The target is a protein listed as nuclear receptor NHR-99, from an unclassified Massilia, and the sequence here may be just one domain of it. The site is a largely helical surface with an adjoining acidic loop, and the binder is a 122-residue nanobody.

Target sequence: MERNIAESLMQNAQELNSTLNKICQTIEKIEGEELKREMRSGVAMVMSEAYFRLMHPIIAAHPDLDPDIDQSSGKD

Starting nanobody: QVQLQESGGGLVQAGGSLRLSCAASGTVSNIAAMGWYRQAPGKEREFVATILSNGATGYADSVKGRFTISRDNAKNTVYLQMNSLKPEDTAVYYCAVLRYSRRNPNRLRGYWGQGTQVTVSS

In silico complex, binder last:
Amino acid sequence: MERNIAESLMQNAQELNSTLNKICQTIEKIEGEELKREMRSGVAMVMSEAYFRLMHPIIAAHPDLDPDIDQSSGKD
Amino acid sequence: QVQLQESGGGLVQAGGSLRLSCAASGTVSNIAAMGWYRQAPGKEREFVATILSNGATGYADSVKGRFTISRDNAKNTVYLQMNSLKPEDTAVYYCAVLRYSRRNPNRLRGYWGQGTQVTVSS
């Protein structure tokens, strides 16, 4: 993976995660319990899949893009 | 960093039950989600279930109604109760943990366990 592509993808994935956090907050305002449960389930699945299918490969290819530590957890 | 200790796998007959556990230790502040993926021989690792820090749960369609995910926040431990097991549930089950980055709380980091084998005989 070319570095400029990885940097762009990481930026986009961070924006996606920020949006998912806002969606989580908005879902909690739903008054119908069944619909709220369905939407909570949906956002939970999306958050998990977004990390492991999108962000994890980026960090595995370019460990220095990990914002928390220089050593990536993405060594498979 | 986060260390994951999985347990509870084994051999079970179809229709049976197993309960998996995964204890997280190390840098366990700011856990966003804990969950399970599985990988059968020759297949890609696939999503099974997750539970978010706010208690929201998500399940793959193939396990809905049979599997239940739960979490003990005091122990940083996630459980997967697997009922009505089928031969197609046979796989290595991996604990997965997401936590928020300390420097940027909108960024997630993921960790995998070593895996525990579940074998369901017909």
């Amino acid at each position: 993976m070319e570095r400029n592509i990885a940097e762009s993808l990481m930026q986009n994935a961070q924006e996606l995660n920020s949006t998912l956090n806002k969606i989580c907050q908005t879902i909690e305002k739903i008054e119908g319990e069944e619909l709220k449960r369905e939407m909570r389930s949906g956002v939970a699945m999306v958050m998990s899949e977004a990390y492991f299918r999108l962000m994890h490969p980026i960090i595995a290819a370019h460990p220095d893009l990990d914002p928390d530590i220089d050593q990536s957890s993405g060594k498979d | 960093q986060v260390q994951l200790q999985e347990s509870g796998g084994g051999l079970v007959q179809a229709g049976g039950s197993l309960r998996l556990s995964c204890a997280a230790s190390g840098t366990v502040s700011n856990i966003a989600a804990m969950g399970w993926y599985r990988q059968a021989p020759g297949k890609e690792r696939e999503f099974v279930a997750t539970i978010l820090s706010n208690g929201a749960t998500g399940y793959a369609d193939s396990v809905k109604g049979r599997f239940t995910i739960s979490r003990d926040n005091a122990k940083n431990t996630v459980y997967l109760q697997m009922n009505s097991l089928k031969p197609e549930d046979t796989a290595v089950y991996y604990c997965a943990v997401l936590r928020y980055s300390r420097r940027n709380p909108n960024r997630l980091r993921g960790y995998w366990g070593q895996g525990t084998q579940v074998t369901v005989s017909s």

Numbering runs sequentially along each chain, not by an antibody scheme. All structures and interface outcomes below are computed, and none is measured.

## Trial 1: R109K

The binder's R109, in CDR3, forms salt bridges with the target's D66 and D68. With R109K, predicted binding is unaffected. The lysine only grazes the target's Y51 and D76, while hydrogen bonds appear elsewhere and may make up for the lost bridges. The starting design stays.

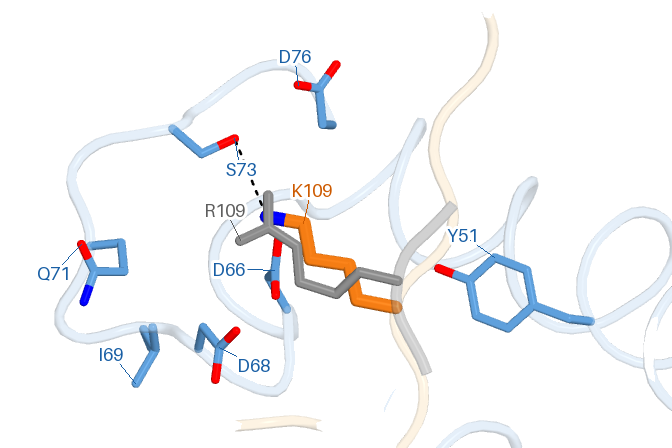
R109K near the target's Y51, D66, D68 and D76, with the old side chain gray, the new one orange and target residues blue. Each close-up shows one of several predicted models, with close polar atoms joined by dashes; the text goes by what most predictions agree on, which may be fewer bonds.

## Trial 2: L52M+L98F+G110A

The binder's L52 rests on the target's A44 and M47, L98 lies against the target's Y51 and F52, and the backbone of G110 hydrogen-bonds to that same Y51. This variant is predicted to perform worse than the starting design. It has no reliable modelled placement, and no single replacement can be blamed.

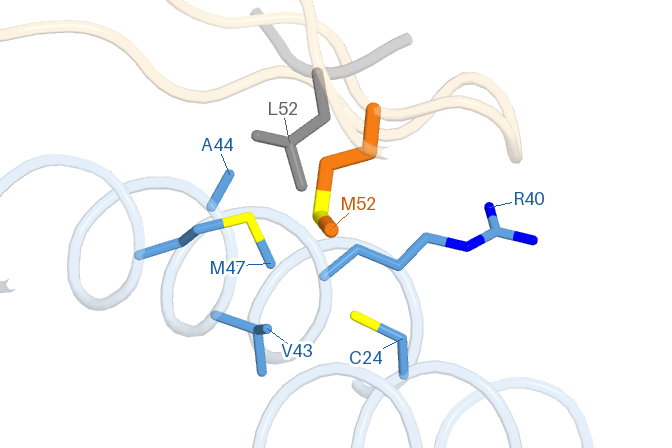
L52M by the target's V43, A44 and M47.

## Trial 3: L52F+G58R+L98N

The same two leucines change, along with CDR2's G58, which only skims the target's S41 and A44. Applied to this binder, the combination is predicted to be detrimental. Again the complex cannot be modelled with confidence. Asparagine may be a poor partner for aromatic rings, but the two bulkier replacements could equally be responsible.

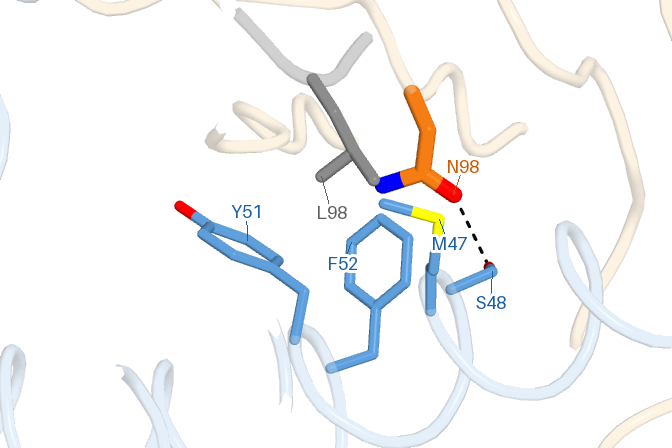
L98N by the target's M47, S48, Y51 and F52.

## Trial 4: R109Y

Here the arginine that pairs with the target's D66 and D68 becomes an uncharged aromatic. By the model's reckoning, the variant is as good a binder as the starting design, which stays. Y109 leans on the target's P67 and D68 and hydrogen-bonds to the P67 backbone, so a positive charge seems optional here.

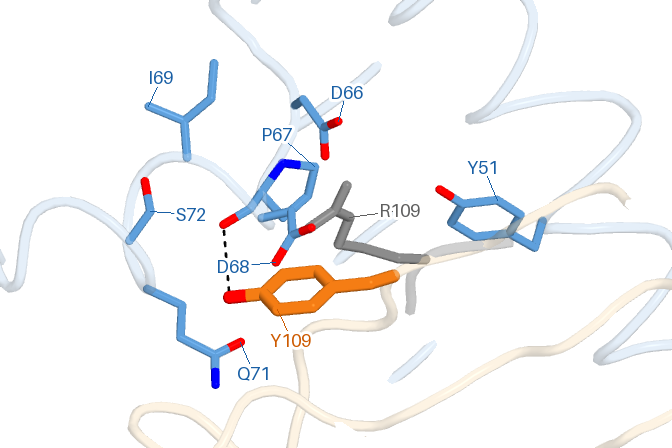
R109Y beside the target's D66, P67 and D68.

## Trial 5: A56F

The binder's A56, in CDR2, touches only the target's R40. With A56F, predicted binding improves greatly. The ring reaches the target's C24, E28 and V43 as well as R40. It probably covers a patch that a methyl group leaves open, formed by cysteine, valine and the nonpolar stems of the charged side chains. A56F is carried forward.

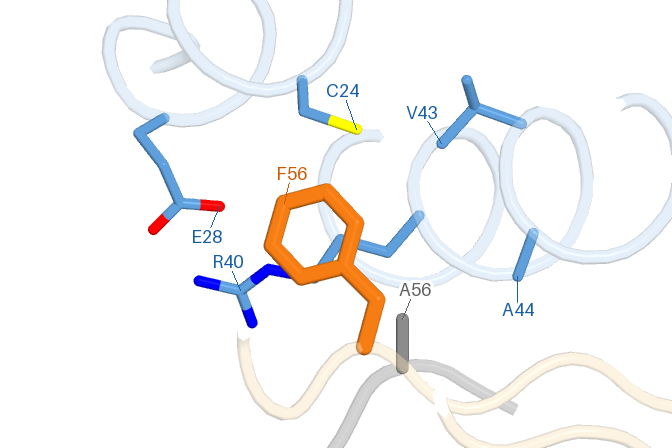
A56F among the target's C24, E28, R40 and V43.

## Trial 6: R107Y

The binder's R107, in CDR3, hydrogen-bonds to the target's Q14 and lies against Q14 and P67. The R107Y variant is predicted to perform on par with the best design so far. Tyrosine reproduces both the hydrogen bond and the packing, which likely explains the tie. R107 stays.

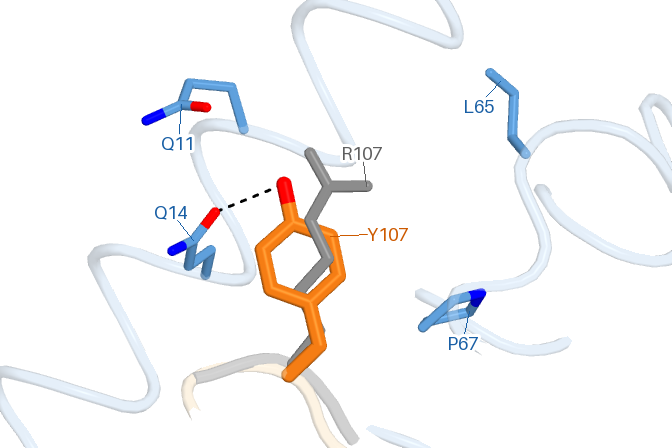
R107Y near the target's Q14, L65 and P67.

## Trial 7: R109K

Now that the binder carries F56, its R109 forms a salt bridge with the target's D66 alone. Applied to this design, R109K is predicted to be neutral, and it is not kept. The lysine pairs with both D66 and D68, but such bridges may be worth little when water competes for the charges.

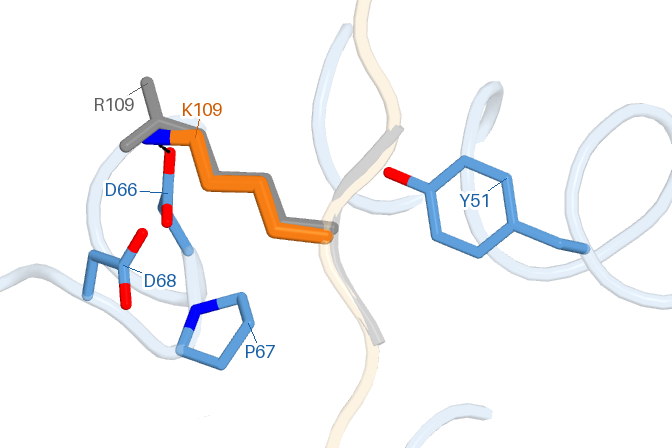
R109K beside the target's D66, P67 and D68.

## Trial 8: G110R

The binder's G110, at the end of CDR3, hydrogen-bonds through its backbone to the target's Y51. By the model's reckoning, G110R makes a far weaker binder than the best design so far. No dependable docked structure emerges. Glycine allows close approach and unusual backbone angles, and arginine may interfere with either.

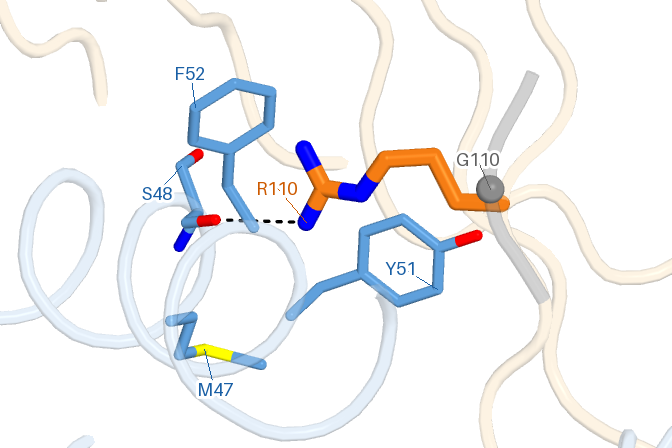
G110R by the target's S48, Y51 and F52.

## Trial 9: V28I+F56S+R107Y

The binder's V28, in CDR1, has no consistent contact with the target. F56 covers the patch around the target's C24 and V43, and R107 meets Q14 and P67. With all three replaced, predicted binding suffers badly. I28 makes no lasting contact, S56 reaches only R40, and Y107 keeps the packing without the hydrogen bond. Since R107Y alone is neutral, suspicion falls on the lost ring.

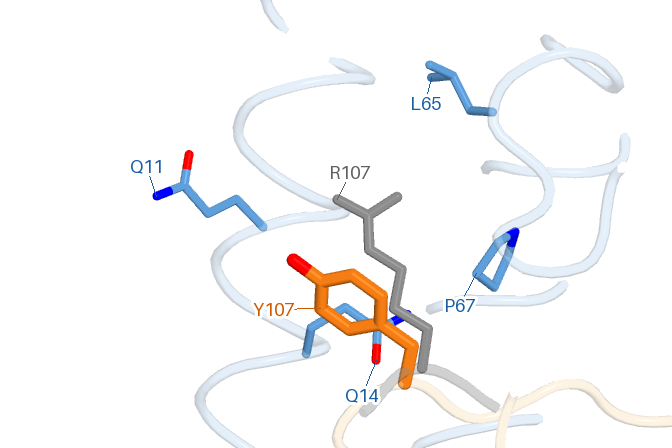
R107Y, one of this trial's replacements, near the target's Q14, L65 and P67.

## Trial 10: F56S

This time only the binder's F56 changes, from its seat on the target's C24, E28, R40 and V43. The variant is predicted to perform far worse than the best design so far. Serine retains just the R40 contact, much like the original alanine. Uncovering this patch appears sufficient to explain the previous trial too.

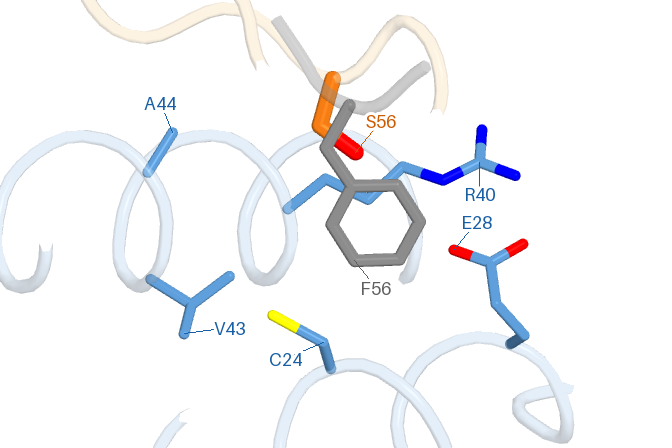
F56S facing the target's C24, E28, R40 and V43.

## Trial 11: R103Q

The binder's R103, in CDR3, hydrogen-bonds to the backbone of the target's I69. R103Q is predicted to be neutral for binding. Glutamine gives up that bond and merely brushes the target's D70 and Q71, suggesting that this peripheral contact contributes little. R103 stays.

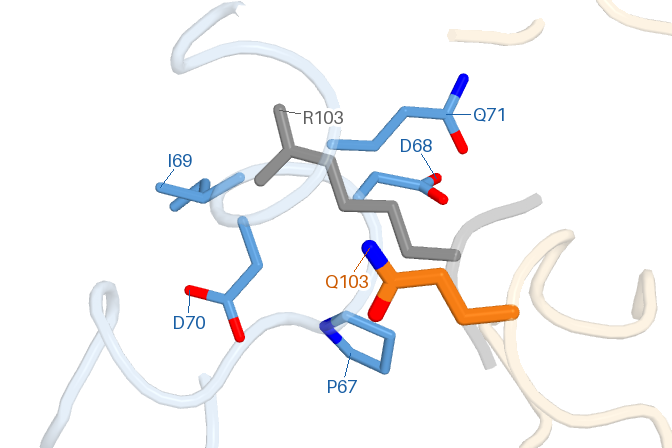
R103Q near the target's I69, D70 and Q71.

## Trial 12: T50L+R109Y+G110F

The binder's T50 sits against the target's A44, R109 pairs with D66, and G110 has its backbone bond to Y51. By the model's reckoning, this variant is a far weaker binder than the best design so far. Its position on the target is uncertain. Trials 4 and 8 make G110F a likelier cause than R109Y, though T50L cannot be excluded.

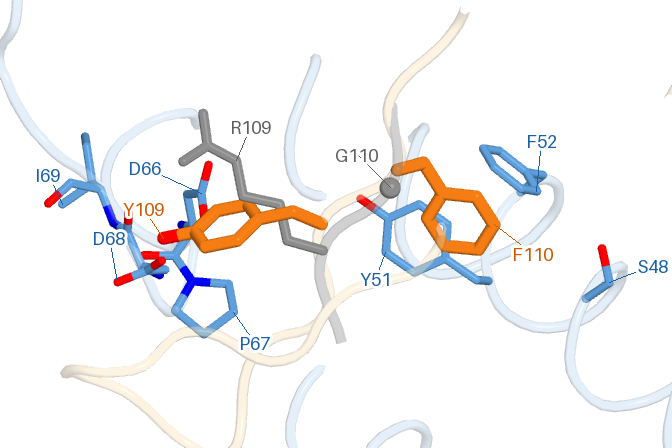
R109Y and G110F, laid onto the earlier design's pose, by the target's Y51, F52, D66 and D68.

## Trial 13: T57W

The binder's T57, in CDR2, lies only loosely near the target's R40, S41 and A44. With T57W, predicted binding is unaffected. The tryptophan rests against the target's R37 and makes a backbone hydrogen bond to it. A ring at the rim of the site may bury too little to matter, and T57 stays.

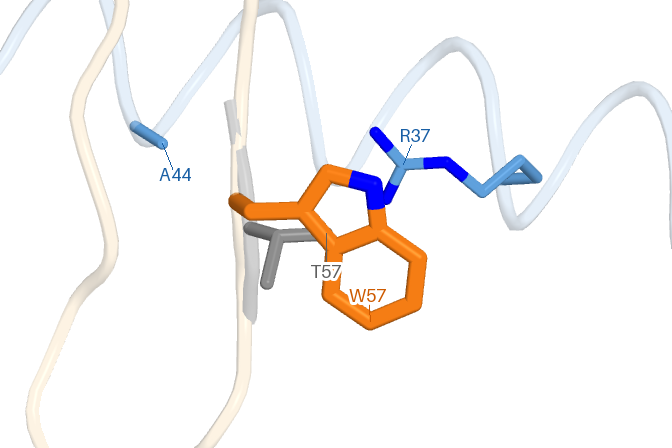
T57W near the target's R37 and A44.

## Trial 14: F56D

The binder's ring over the target's C24, E28, R40 and V43 is exchanged for a short acidic side chain. The variant is predicted to perform far worse than the best design so far. No trustworthy binding arrangement is found. Although aspartate could in principle pair with R40, it would leave the nonpolar patch bare and put negative charge near E28.

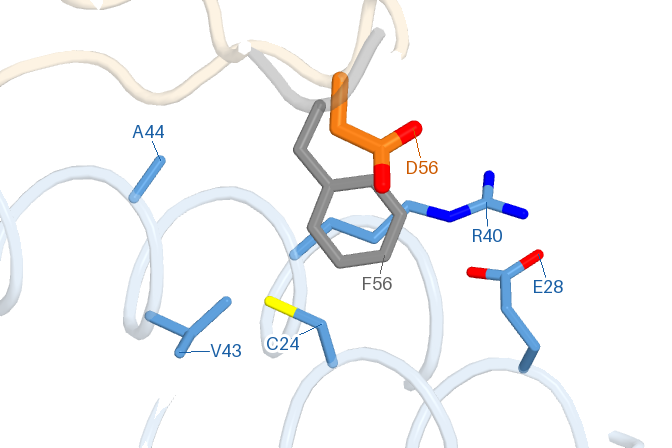
F56D, laid onto the earlier design's pose, among the target's C24, E28, R40 and V43.

## Trial 15: L98F

The binder's L98, in CDR3, nestles against the target's Y51 and F52. Applied on its own, L98F is predicted to be detrimental. Phenylalanine keeps Y51 but loses the target's F52, and the binder's S101 lets go of the target's P67. The rigid ring probably fits less well than leucine, which may also have contributed in trial 2.

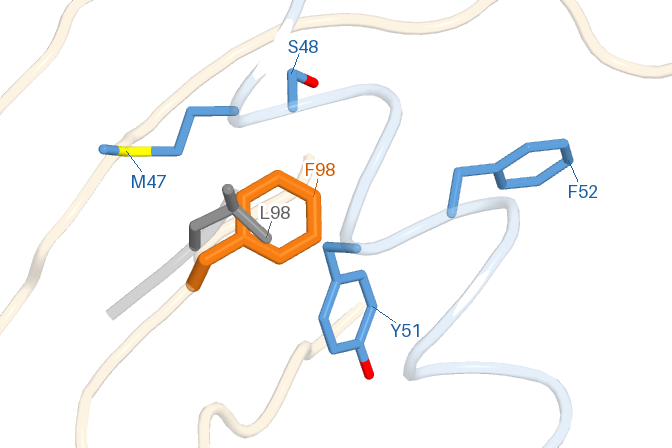
L98F by the target's M47, S48, Y51 and F52.

## Trial 16: G110Y

The binder's glycine, with its backbone bond to the target's Y51, now becomes an aromatic. By the model's reckoning, the variant is a far weaker binder than the best design so far. Y110 does contact the target's Y51 and F52, but the backbone hydrogen bond is gone. As with arginine, the side chain seems to obstruct the close approach that glycine permits.

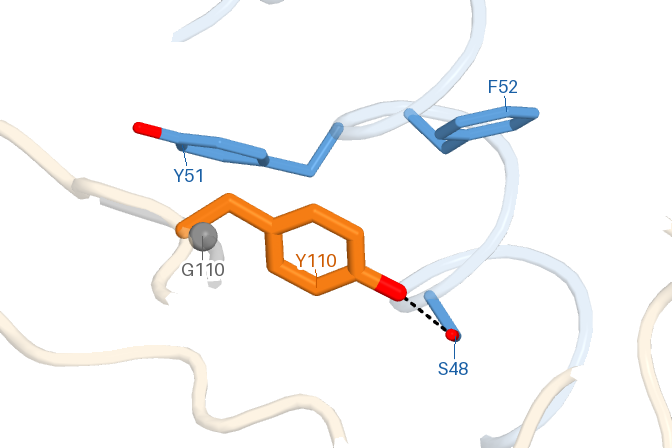
G110Y against the target's S48, Y51 and F52.

## Trial 17: Y100R

In the best design so far, CDR3's Y100 makes only glancing contact with the target's N17 and N21. With Y100R, predicted binding improves. The arginine itself just grazes N21, so its own contacts don't explain the gain. Elsewhere, the binder's F47, L98 and N106 pick up the target's E49, M47 and S18 respectively, while S101 releases P67, hinting at a subtle reseating. Y100R is carried forward.

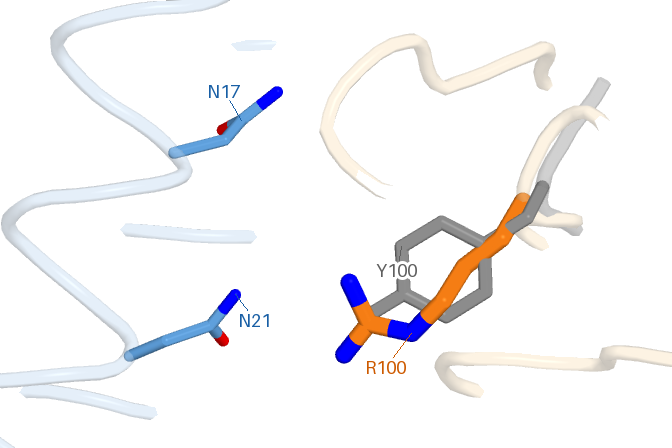
Y100R near the target's N17 and N21.

## Trial 18: R109K

In the updated design, the binder's R109 lies along the target's D66 and D68, with a salt bridge to D66. The R109K variant is predicted to perform on par with the best design so far. Lysine preserves those contacts and also touches P67, so the two basic residues look interchangeable. R109 stays.

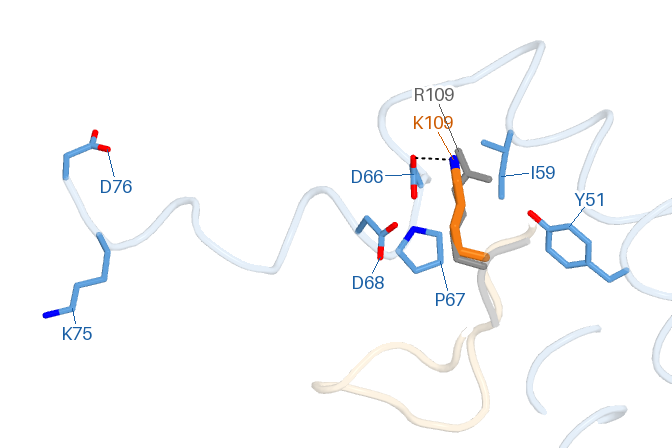
R109K beside the target's D66, P67 and D68.

## Trial 19: V28I+R107Y+R109K

The binder's V28 has no regular partner on the target, R107 lies against the target's Q14 and P67, and R109 pairs with D66. Together, the replacements are predicted to be beneficial, and all three are carried forward.

I28 still makes no persistent contact. Y107 now settles among the target's M10, I59, L65, D66 and P67, a mostly nonpolar setting that suits a ring, and K109 bridges D66 and D68. The binder's S101, R102 and R103 gain hydrogen bonds to the target's P67 or D68, although R99 loses its salt bridge to D68. CDR3 seems to refit against the loop. No single replacement earns the credit: R107Y and R109K are each neutral alone in earlier trials, and V28I is never tested alone.

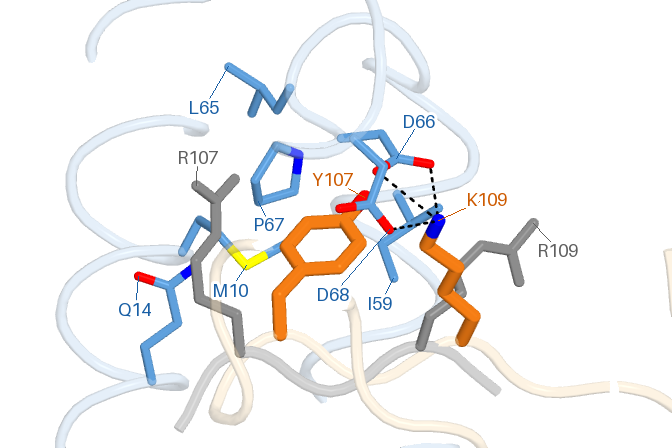
R107Y and R109K among the target's M10, I59, L65, D66, P67 and D68.

## The best design overall

The best design is V28I+A56F+Y100R+R107Y+R109K. It has a confidently modelled interface and is predicted to bind far better than the starting nanobody.

Final sequence: QVQLQESGGGLVQAGGSLRLSCAASGTISNIAAMGWYRQAPGKEREFVATILSNGFTGYADSVKGRFTISRDNAKNTVYLQMNSLKPEDTAVYYCAVLRRSRRNPNYLKGYWGQGTQVTVSS

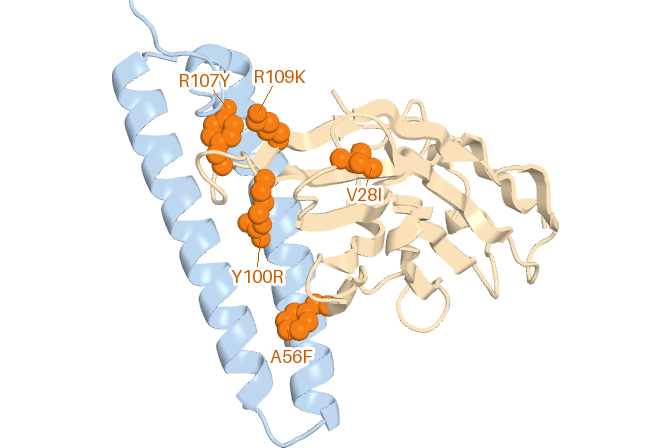
The whole final complex, with the target pale blue, the binder pale orange and side chains that differ from the start as orange spheres.

## What this target wants

Above all, the predictions favor a large hydrophobic side chain at binder position 56, covering the target's C24, E28, R40 and V43. Phenylalanine fills that role, while alanine, serine and aspartate fall far short.

Around the target's Y51 and F52, they favor leucine at 98 and glycine at 110, with its backbone hydrogen bond. The binder's Y37, F47, T50, L52, A96, L108 and W112 complete the contact with this helical face, though none is tested individually.

At the target's D66 to D68 loop, the predictions are more permissive. Binder position 109 accepts arginine, lysine or tyrosine, and 103 accepts arginine or glutamine. Tyrosine at 107, reaching the target's M10, I59 and L65, is favored only as part of a combination. Arginine is preferred to tyrosine at 100, for unclear reasons.

The replacements to avoid, on these predictions, are small or acidic residues at 56, phenylalanine at 98 and bulky side chains at 110. Extra contacts at the rim, like those of tryptophan at 57, bring no expected gain by themselves.